Designing a minibinder against a C-type lectin domain-containing protein from Caenorhabditis nigoni

Target sequence: MIKLKSQIFDESFTYIEAAERCEALGGDGLMAIPDMKGHETIRYVVRFKLPSSDYFFVGLTRSDENSEWRWTLPNLVNDDSVMNWSLEEMKGPGLYSALDFADINNKDPLRVQTGDAVAGFMCHFPGK

Starting binder, 75 residues: NPPGEFEFPMTDDAREAASIMAGVDDEAARNGSVADATFDDAIRRLKALRDREEMPNLKSLRQDMISYLQRRQAQ

Modelled complex:
């Protein structure tokens, strides 16, 4: 039985364009990473099938630079995850985020992105 | 669909394949090298996952993982 579907794209869009593209394809938006095993799965998909892109937008945003970061699809995030991503690299200007897959051993891959940054992206599609 | 699209289900087998790869990478990071027995075990387990996988794109991914480990082992 096929469970939850996800699609990963290596196109170069801004964050807003990527989110709009996910919705145009019938998705709920940019994917949240549920846990370390979910991150590992995506890492190896990117490594072997999408090697031309290093950065991939995820559904972690803030309303302004003084607000806390929040997952846009929080029901997809496992609070018991052994992956407790550091927000120390999530400082500076920008309201959006991406995973940096340039180093496959990177334990803290989240990066702040501005509205004009471009990257690949990951869409979440509702399951059946 | 745009180029580079990859559709996958987040199944237990997909998570296990990634965990096998991560285990090899973790041993490399800890020890600076990976034992032949570690490669042999990882490759055997990935072949089993590949062989029972029905989705062509996931079979292909698991073959890529196998081929990569075989190349690293031969270095």
């Amino acid at each position: 039985m096929i469970k939850l579907k996800s699609q990963i794209f290596d196109e170069s869009f801004t964050y807003i364009e990527a989110a709009e593209r996910c919705e145009a394809l019938g998705g709920d938006g940019l994917m949240a990473i549920p846990d370390m095993k979910g991150h590992e799965t995506i890492r190896y998909v990117v490594r072997f099938k999408l090697p031309s892109s290093d950065y991939f937008f995820v559904g972690l945003t803030r309303s302004d630079e003084n607000s806390e970061w929040r997952w846009t699809l929080p029901n997809l995030v496992n609070d018991d995850s052994v992956m407790n991503w550091s927000l120390e690299e999530m400082k500076g200007p920008g309201l959006y985020s991406a995973l940096d897959f340039a180093d496959i051993n990177n334990k803290d891959p989240l990066r702040v992105q501005t509205g004009d940054a471009v990257a690949g992206f990951m869409c979440h599609f509702p399951g059946k | 669909n745009p180029p580079g699209e990859f559709e996958f289900p987040m199944t237990d087998d997909a998570r296990e394949a990634a965990s096998i790869m991560a285990g090899v990478d973790d041993e490399a990071a800890r020890n600076g090298s990976v034992a032949d027995a570690t490669f042999d075990d990882a490759i055997r387990r990935l072949k089993a996952l590949r062989d029972r996988e029905e989705m062509p794109n996931l079979k292909s991914l698991r073959q890529d993982m196998i081929s990569y480990l075989q190349r690293r082992q031969a270095q």

Nothing here was measured: every structure and every effect on binding is a model's prediction.

Round 1. If F6A were made, binding would probably be severely compromised. On the binder's first strand, F6 had formed a backbone hydrogen bond with target I8 and rested against target V45 and K49. With alanine, the binder could not be placed reliably. Alanine keeps the backbone groups, so the missing ring was the likely cause.

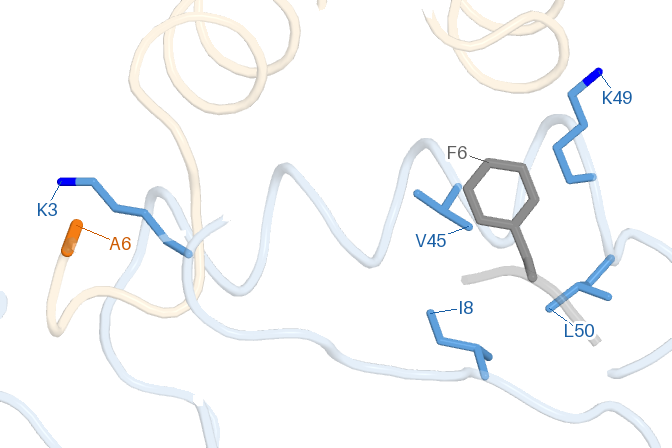
F6A laid onto the earlier pose near target I8, V45 and K49, with the old side chain gray, the new one orange and target residues blue. Throughout, dashed lines are the polar contacts of just the one model drawn; some don't hold up in repeat predictions, and the text doesn't count them.

Round 2. F6T left the design a much weaker predicted binder, with no dependable binding position. Threonine generally suits strands, but it is short and partly polar, and probably could not cover target V45 and the hydrocarbon stem of K49 as phenylalanine had.

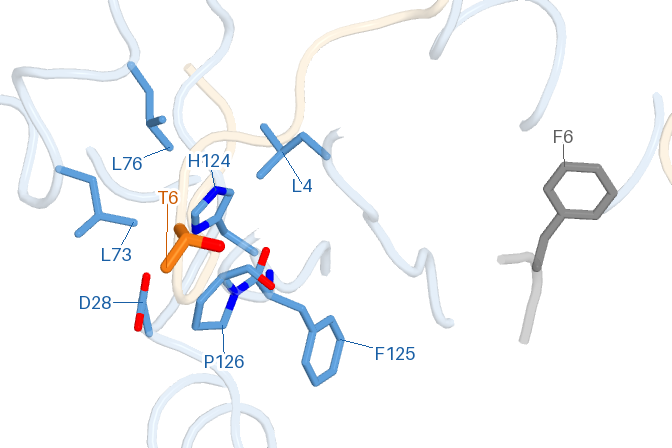
F6T laid onto the earlier pose, with target L4, L73, L76 and F125 among the residues drawn.

Round 3. On a quick computed pass, L61G seemed to hurt binding badly. L61, in the binder's third helix, had nestled against V45, F48 and K49 on a target helix, and without it the docking became uncertain. Glycine removes the side chain and tends to loosen helices, and either effect could have contributed.

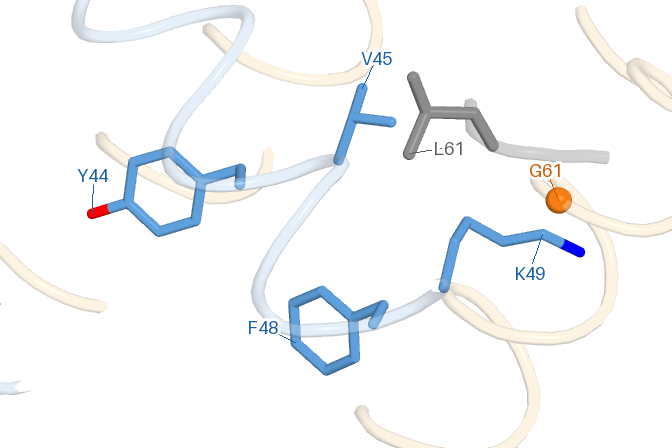
L61G with target Y44, V45, F48 and K49.

Round 4. When S19N was introduced into the running best, predicted binding declined sharply. S19, in the binder's first helix, had only grazed target E40, yet the variant had no trustworthy placement. So marginal a contact did not explain so large a loss.

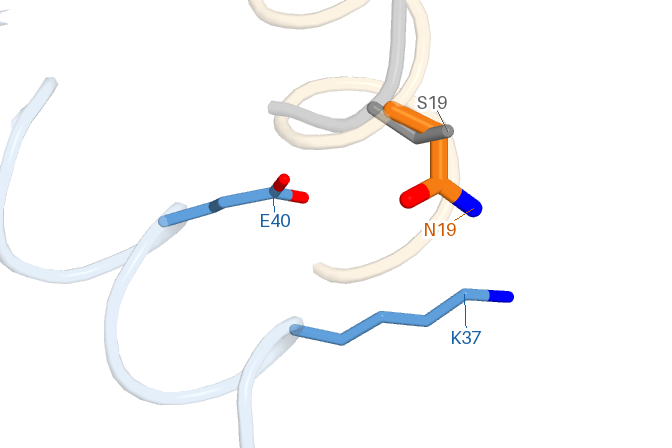
S19N laid onto the earlier pose beside target K37 and E40.

Round 5. Per the model, D25L probably impaired recognition of the target severely. D25, also in the binder's first helix, had hydrogen-bonded to target Y44. Leucine is similar in size but cannot accept that bond, which may be why no convincing complex emerged.

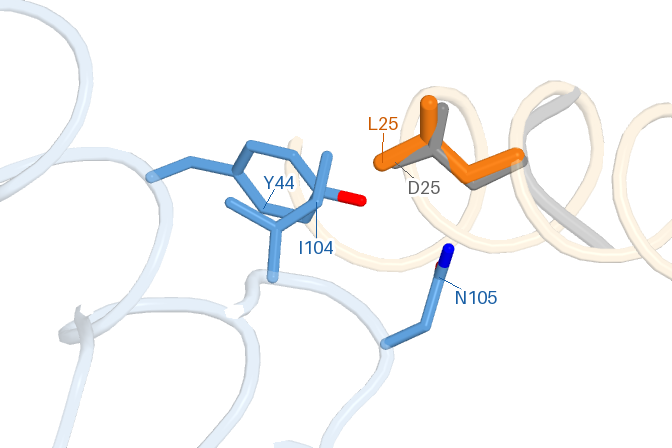
D25L laid onto the earlier pose near target Y44, I104 and N105.

Round 6. In predicted binding, E5Q made the binder superior to the running best, and it was carried forward. On the binder's first strand, E5 had hydrogen-bonded to target Q7 and leaned against both Q7 and F9. Glutamine kept the bond and the F9 contact, though not the packing with Q7; elsewhere, binder R15 lost its contact with target K37. These changes did not explain the gain, but a neutral amide may sit more comfortably than a negative charge beside an aromatic ring.

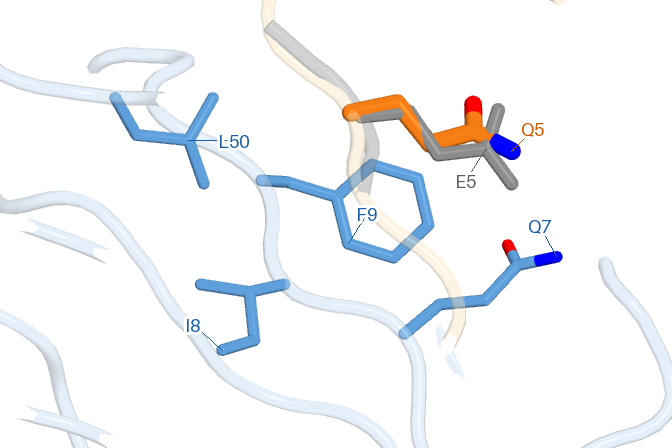
E5Q with target Q7, I8, F9 and L50.

Round 7. Were F6D made, binding would probably be badly compromised. In the new running best, binder F6 touched target L50 as well as V45 and K49, whereas the aspartate variant could not be docked with confidence. Burying a short, charged group on this greasy patch presumably cost more than any attraction to K49 could repay.

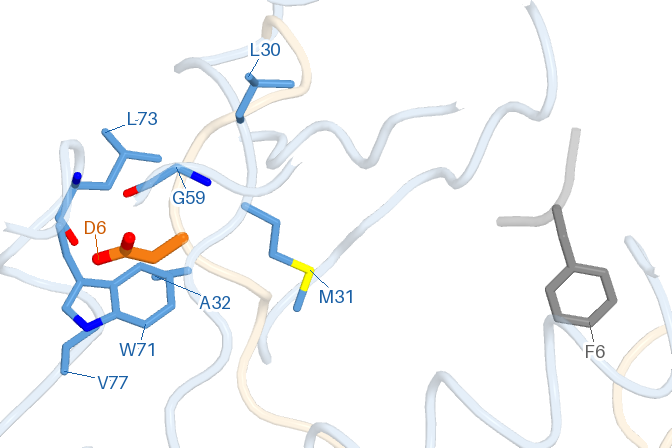
F6D laid onto the earlier pose, with target L30, M31, W71 and L73 among the residues drawn.

Round 8. S19H left the design about as good a predicted binder as before, and was not kept. Binder S19 had brushed target K37 and E40. Histidine formed a hydrogen bond with E40, while binder E7 lost its contact with target Q7. An exposed hydrogen bond competes with water and may add little. Since histidine fitted, size alone could not account for the asparagine result.

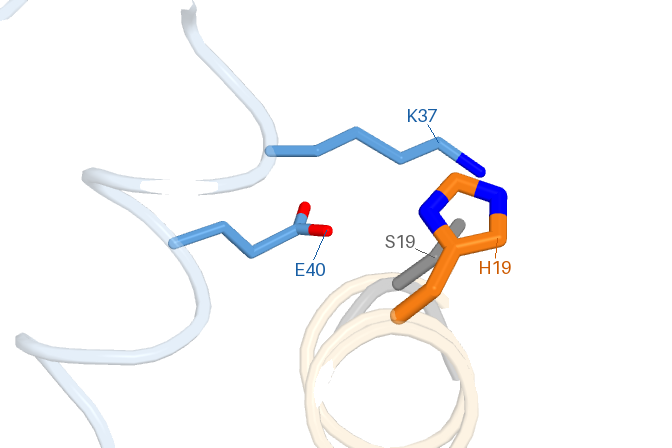
S19H with target K37 and E40.

Round 9. At a quick look, L61D seemed to hurt predicted binding greatly. It put a carboxylate where binder L61 had met target V45, F48 and K49, and the model found no secure arrangement. Together with the glycine result, this suggested that the site needed nonpolar bulk.

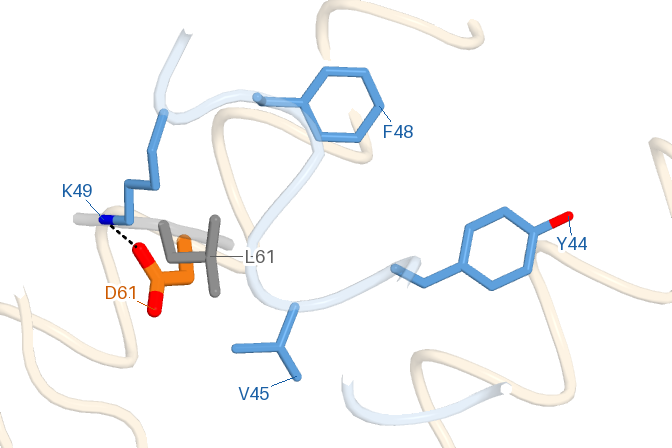
L61D with target Y44, V45, F48 and K49.

Round 10. When D25V entered the running best, computed binding fell steeply. By then, binder D25 made a salt bridge with target R47 alongside its hydrogen bond to Y44. Valine lost both and only skimmed target Y44, I104 and N105. With leucine also faring poorly, the carboxylate's polar interactions appeared to be what mattered.

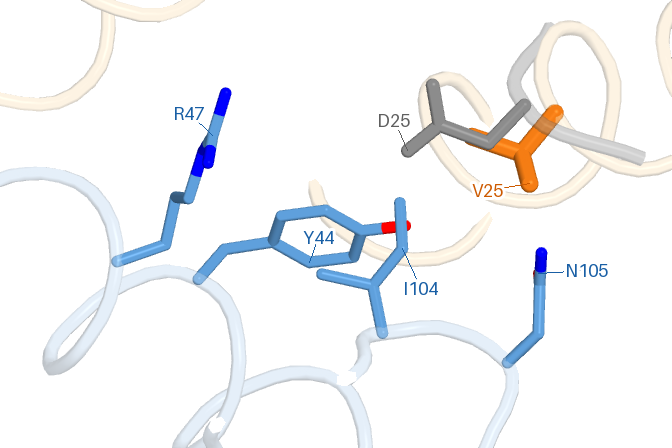
D25V with target Y44, R47, I104 and N105.

Round 11. According to the model, E7R probably did great harm to recognition of the target. On the binder's first strand, E7 had lain against target K5 and Q7 and formed a salt bridge with K5. Reversing the charge likely turned attraction into repulsion, and the binder's position became uncertain.

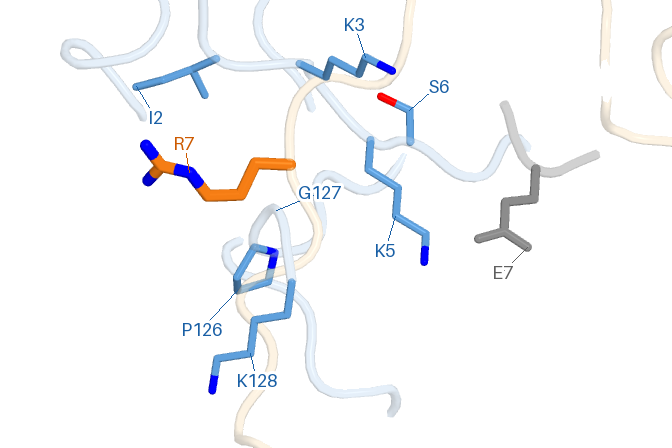
E7R laid onto the earlier pose, with target K3, K5, S6 and K128 among the residues drawn.

Round 12. In terms of predicted binding, Y68R made the binder far inferior to the running best. Y68, in the binder's third helix, had rested against target R47 and F48 and hydrogen-bonded to R47. No reliable complex was found with arginine, plausibly because it removed the ring and brought a positive charge up to R47.

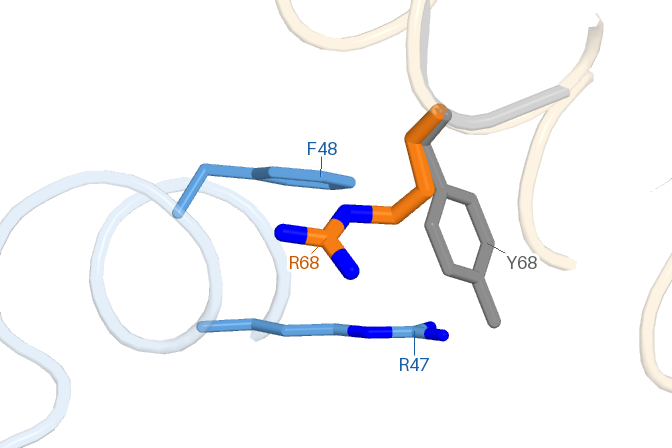
Y68R laid onto the earlier pose beside target R47 and F48.

Round 13. If F6Y were made, binding would probably be largely untouched, so the running best stayed as it was. Tyrosine preserved the backbone bond to target I8 and the contacts with V45, K49 and L50, and binder S19 gained a hydrogen bond to target K37. Set beside alanine, threonine and aspartate, it suggested that position 6 needed a large ring and could accommodate a hydroxyl.

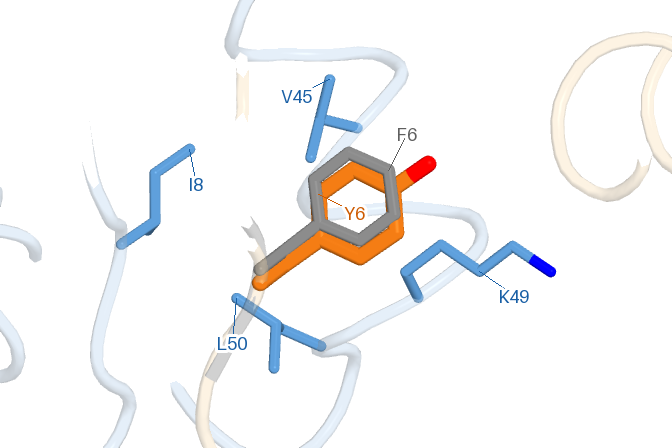
F6Y with target I8, V45, K49 and L50.

Round 14. M21E left the design a far weaker binder in the prediction. From the binder's first helix, M21 had lain against the rings of target Y44 and F48. Flexible, nonpolar methionine fits aromatic surfaces well, whereas glutamate prefers water, which may explain why the variant had no settled position.

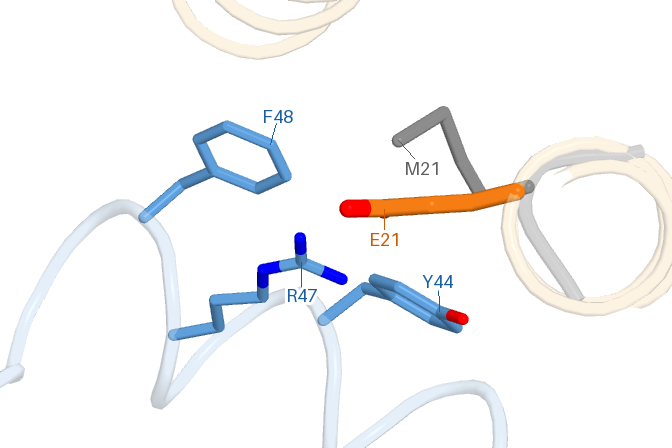
M21E laid onto the earlier pose near target Y44, R47 and F48.

Round 15. A quick pass through the model suggested that A18D hurt binding severely. A18, in the binder's first helix, had sat close against target E40 and T41. Aspartate probably crowded this spot and repelled E40, though the docking was too uncertain to show either.

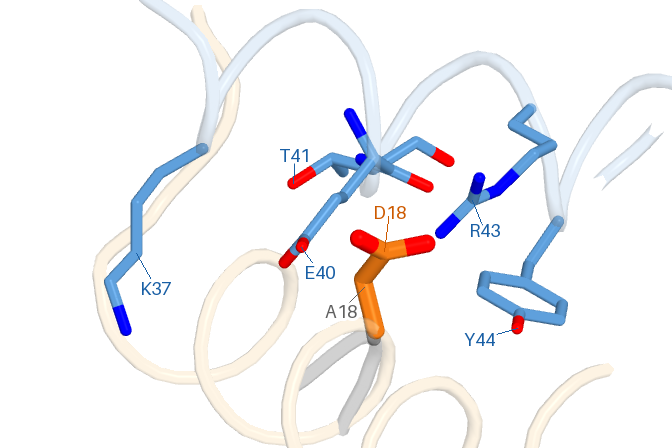
A18D laid onto the earlier pose near target K37, E40, T41 and Y44.

Round 16. When A18S was introduced, predicted binding held roughly steady, and the substitution was not retained. Serine kept alanine's contacts with target E40 and T41 and added a hydrogen bond to T41, while binder E7 lost touch with target Q7. The contrast with aspartate implied that polarity was acceptable here in a small, uncharged side chain.

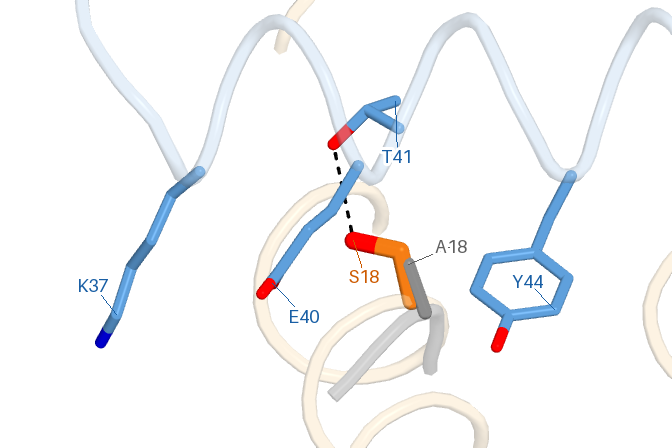
A18S with target K37, E40, T41 and Y44.

Round 17. Per the model, M65E probably impaired recognition heavily, and it gave no credible binding arrangement. M65, in the binder's third helix, had shared target Y44 and F48 with binder M21. The matching outcomes at both methionines suggested that these rings were better covered by nonpolar groups than by a negative charge.

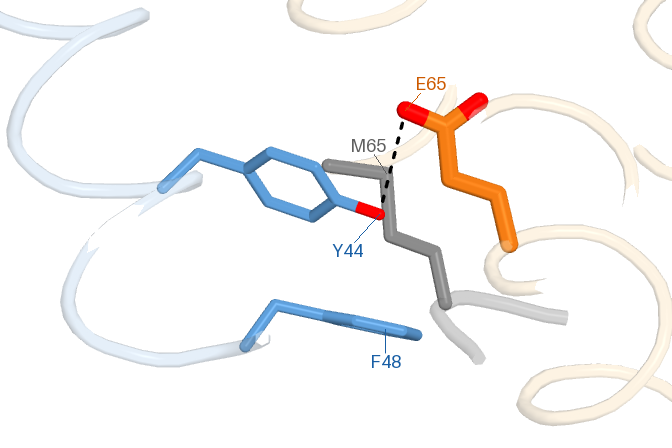
M65E with target Y44 and F48.

Round 18. For binding the target, Y68F was predicted to be superior to the running best, and it was carried forward. Phenylalanine gave up the hydrogen bond to target R47 but stayed against R47 and F48. Elsewhere, binder A18 gained contact with target Y44 and binder D25 with target I104, while binder R15 lost its salt bridge to target D35. Taken with the arginine result, this pointed to the ring as the useful part; shedding the hydroxyl may have let the helices settle more snugly.

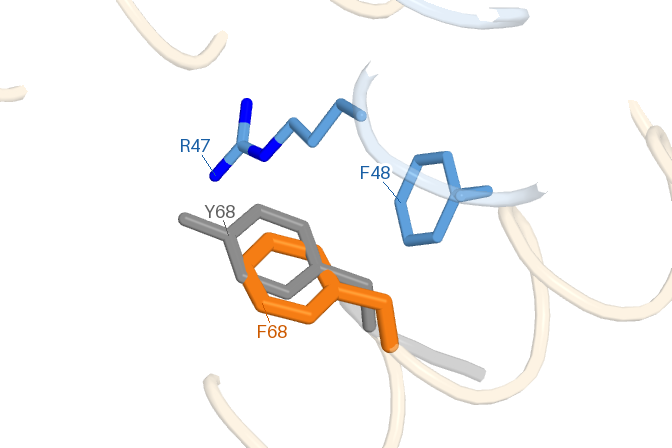
Y68F with target R47 and F48.

Round 19. If F8Y were made, binding would probably be compromised, so it was set aside. On the binder's first strand, F8 had formed a backbone hydrogen bond with target S6 and fitted among target I8, T41, I42 and V45. Tyrosine retained all of this except the I8 contact. Unlike position 6, this mostly nonpolar pocket seemed to have little room for a hydroxyl.

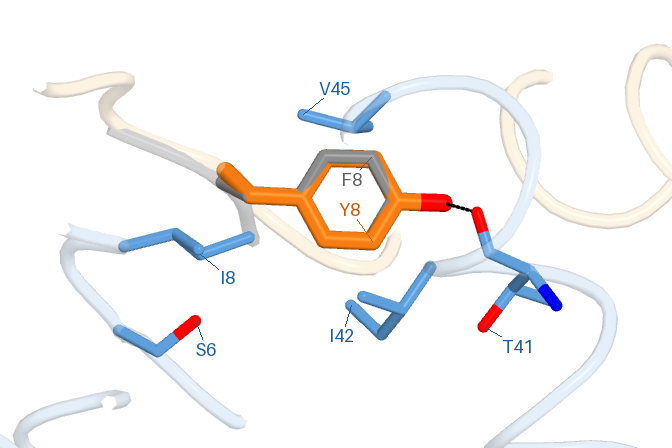
F8Y with target S6, I8, T41, I42 and V45.

The best design overall carried E5Q and Y68F. It had a confidently modelled interface and was predicted to bind far better than the starting binder.

Final sequence: NPPGQFEFPMTDDAREAASIMAGVDDEAARNGSVADATFDDAIRRLKALRDREEMPNLKSLRQDMISFLQRRQAQ

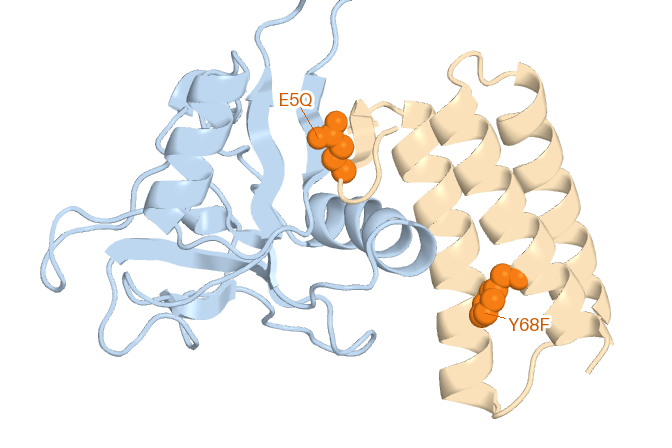
The final complex, with the target pale blue, the binder pale orange and the side chains that differ from the start as orange spheres.

The predictions favored a binder that paired a strand with target S6 and I8 and covered the nonpolar face of the target helix around Y44, V45 and F48. On the binder's strand, that meant an aromatic ring at position 6, phenylalanine over tyrosine at 8, glutamine over glutamate at 5, and glutamate at 7 to meet target K5. On its helices, they favored nonpolar side chains at 21, 61 and 65, phenylalanine at 68, a small neutral residue at 18, and aspartate at 25 for target Y44 and R47.

They disfavored shrinking binder positions 6 or 61, putting acids on the nonpolar patch or at 18, facing target K5 or R47 with arginine, and making position 25 hydrophobic. Asparagine at 19 was also disfavored, for unclear reasons, and the extra hydrogen bonds offered by histidine at 19 and serine at 18 brought no clear predicted gain.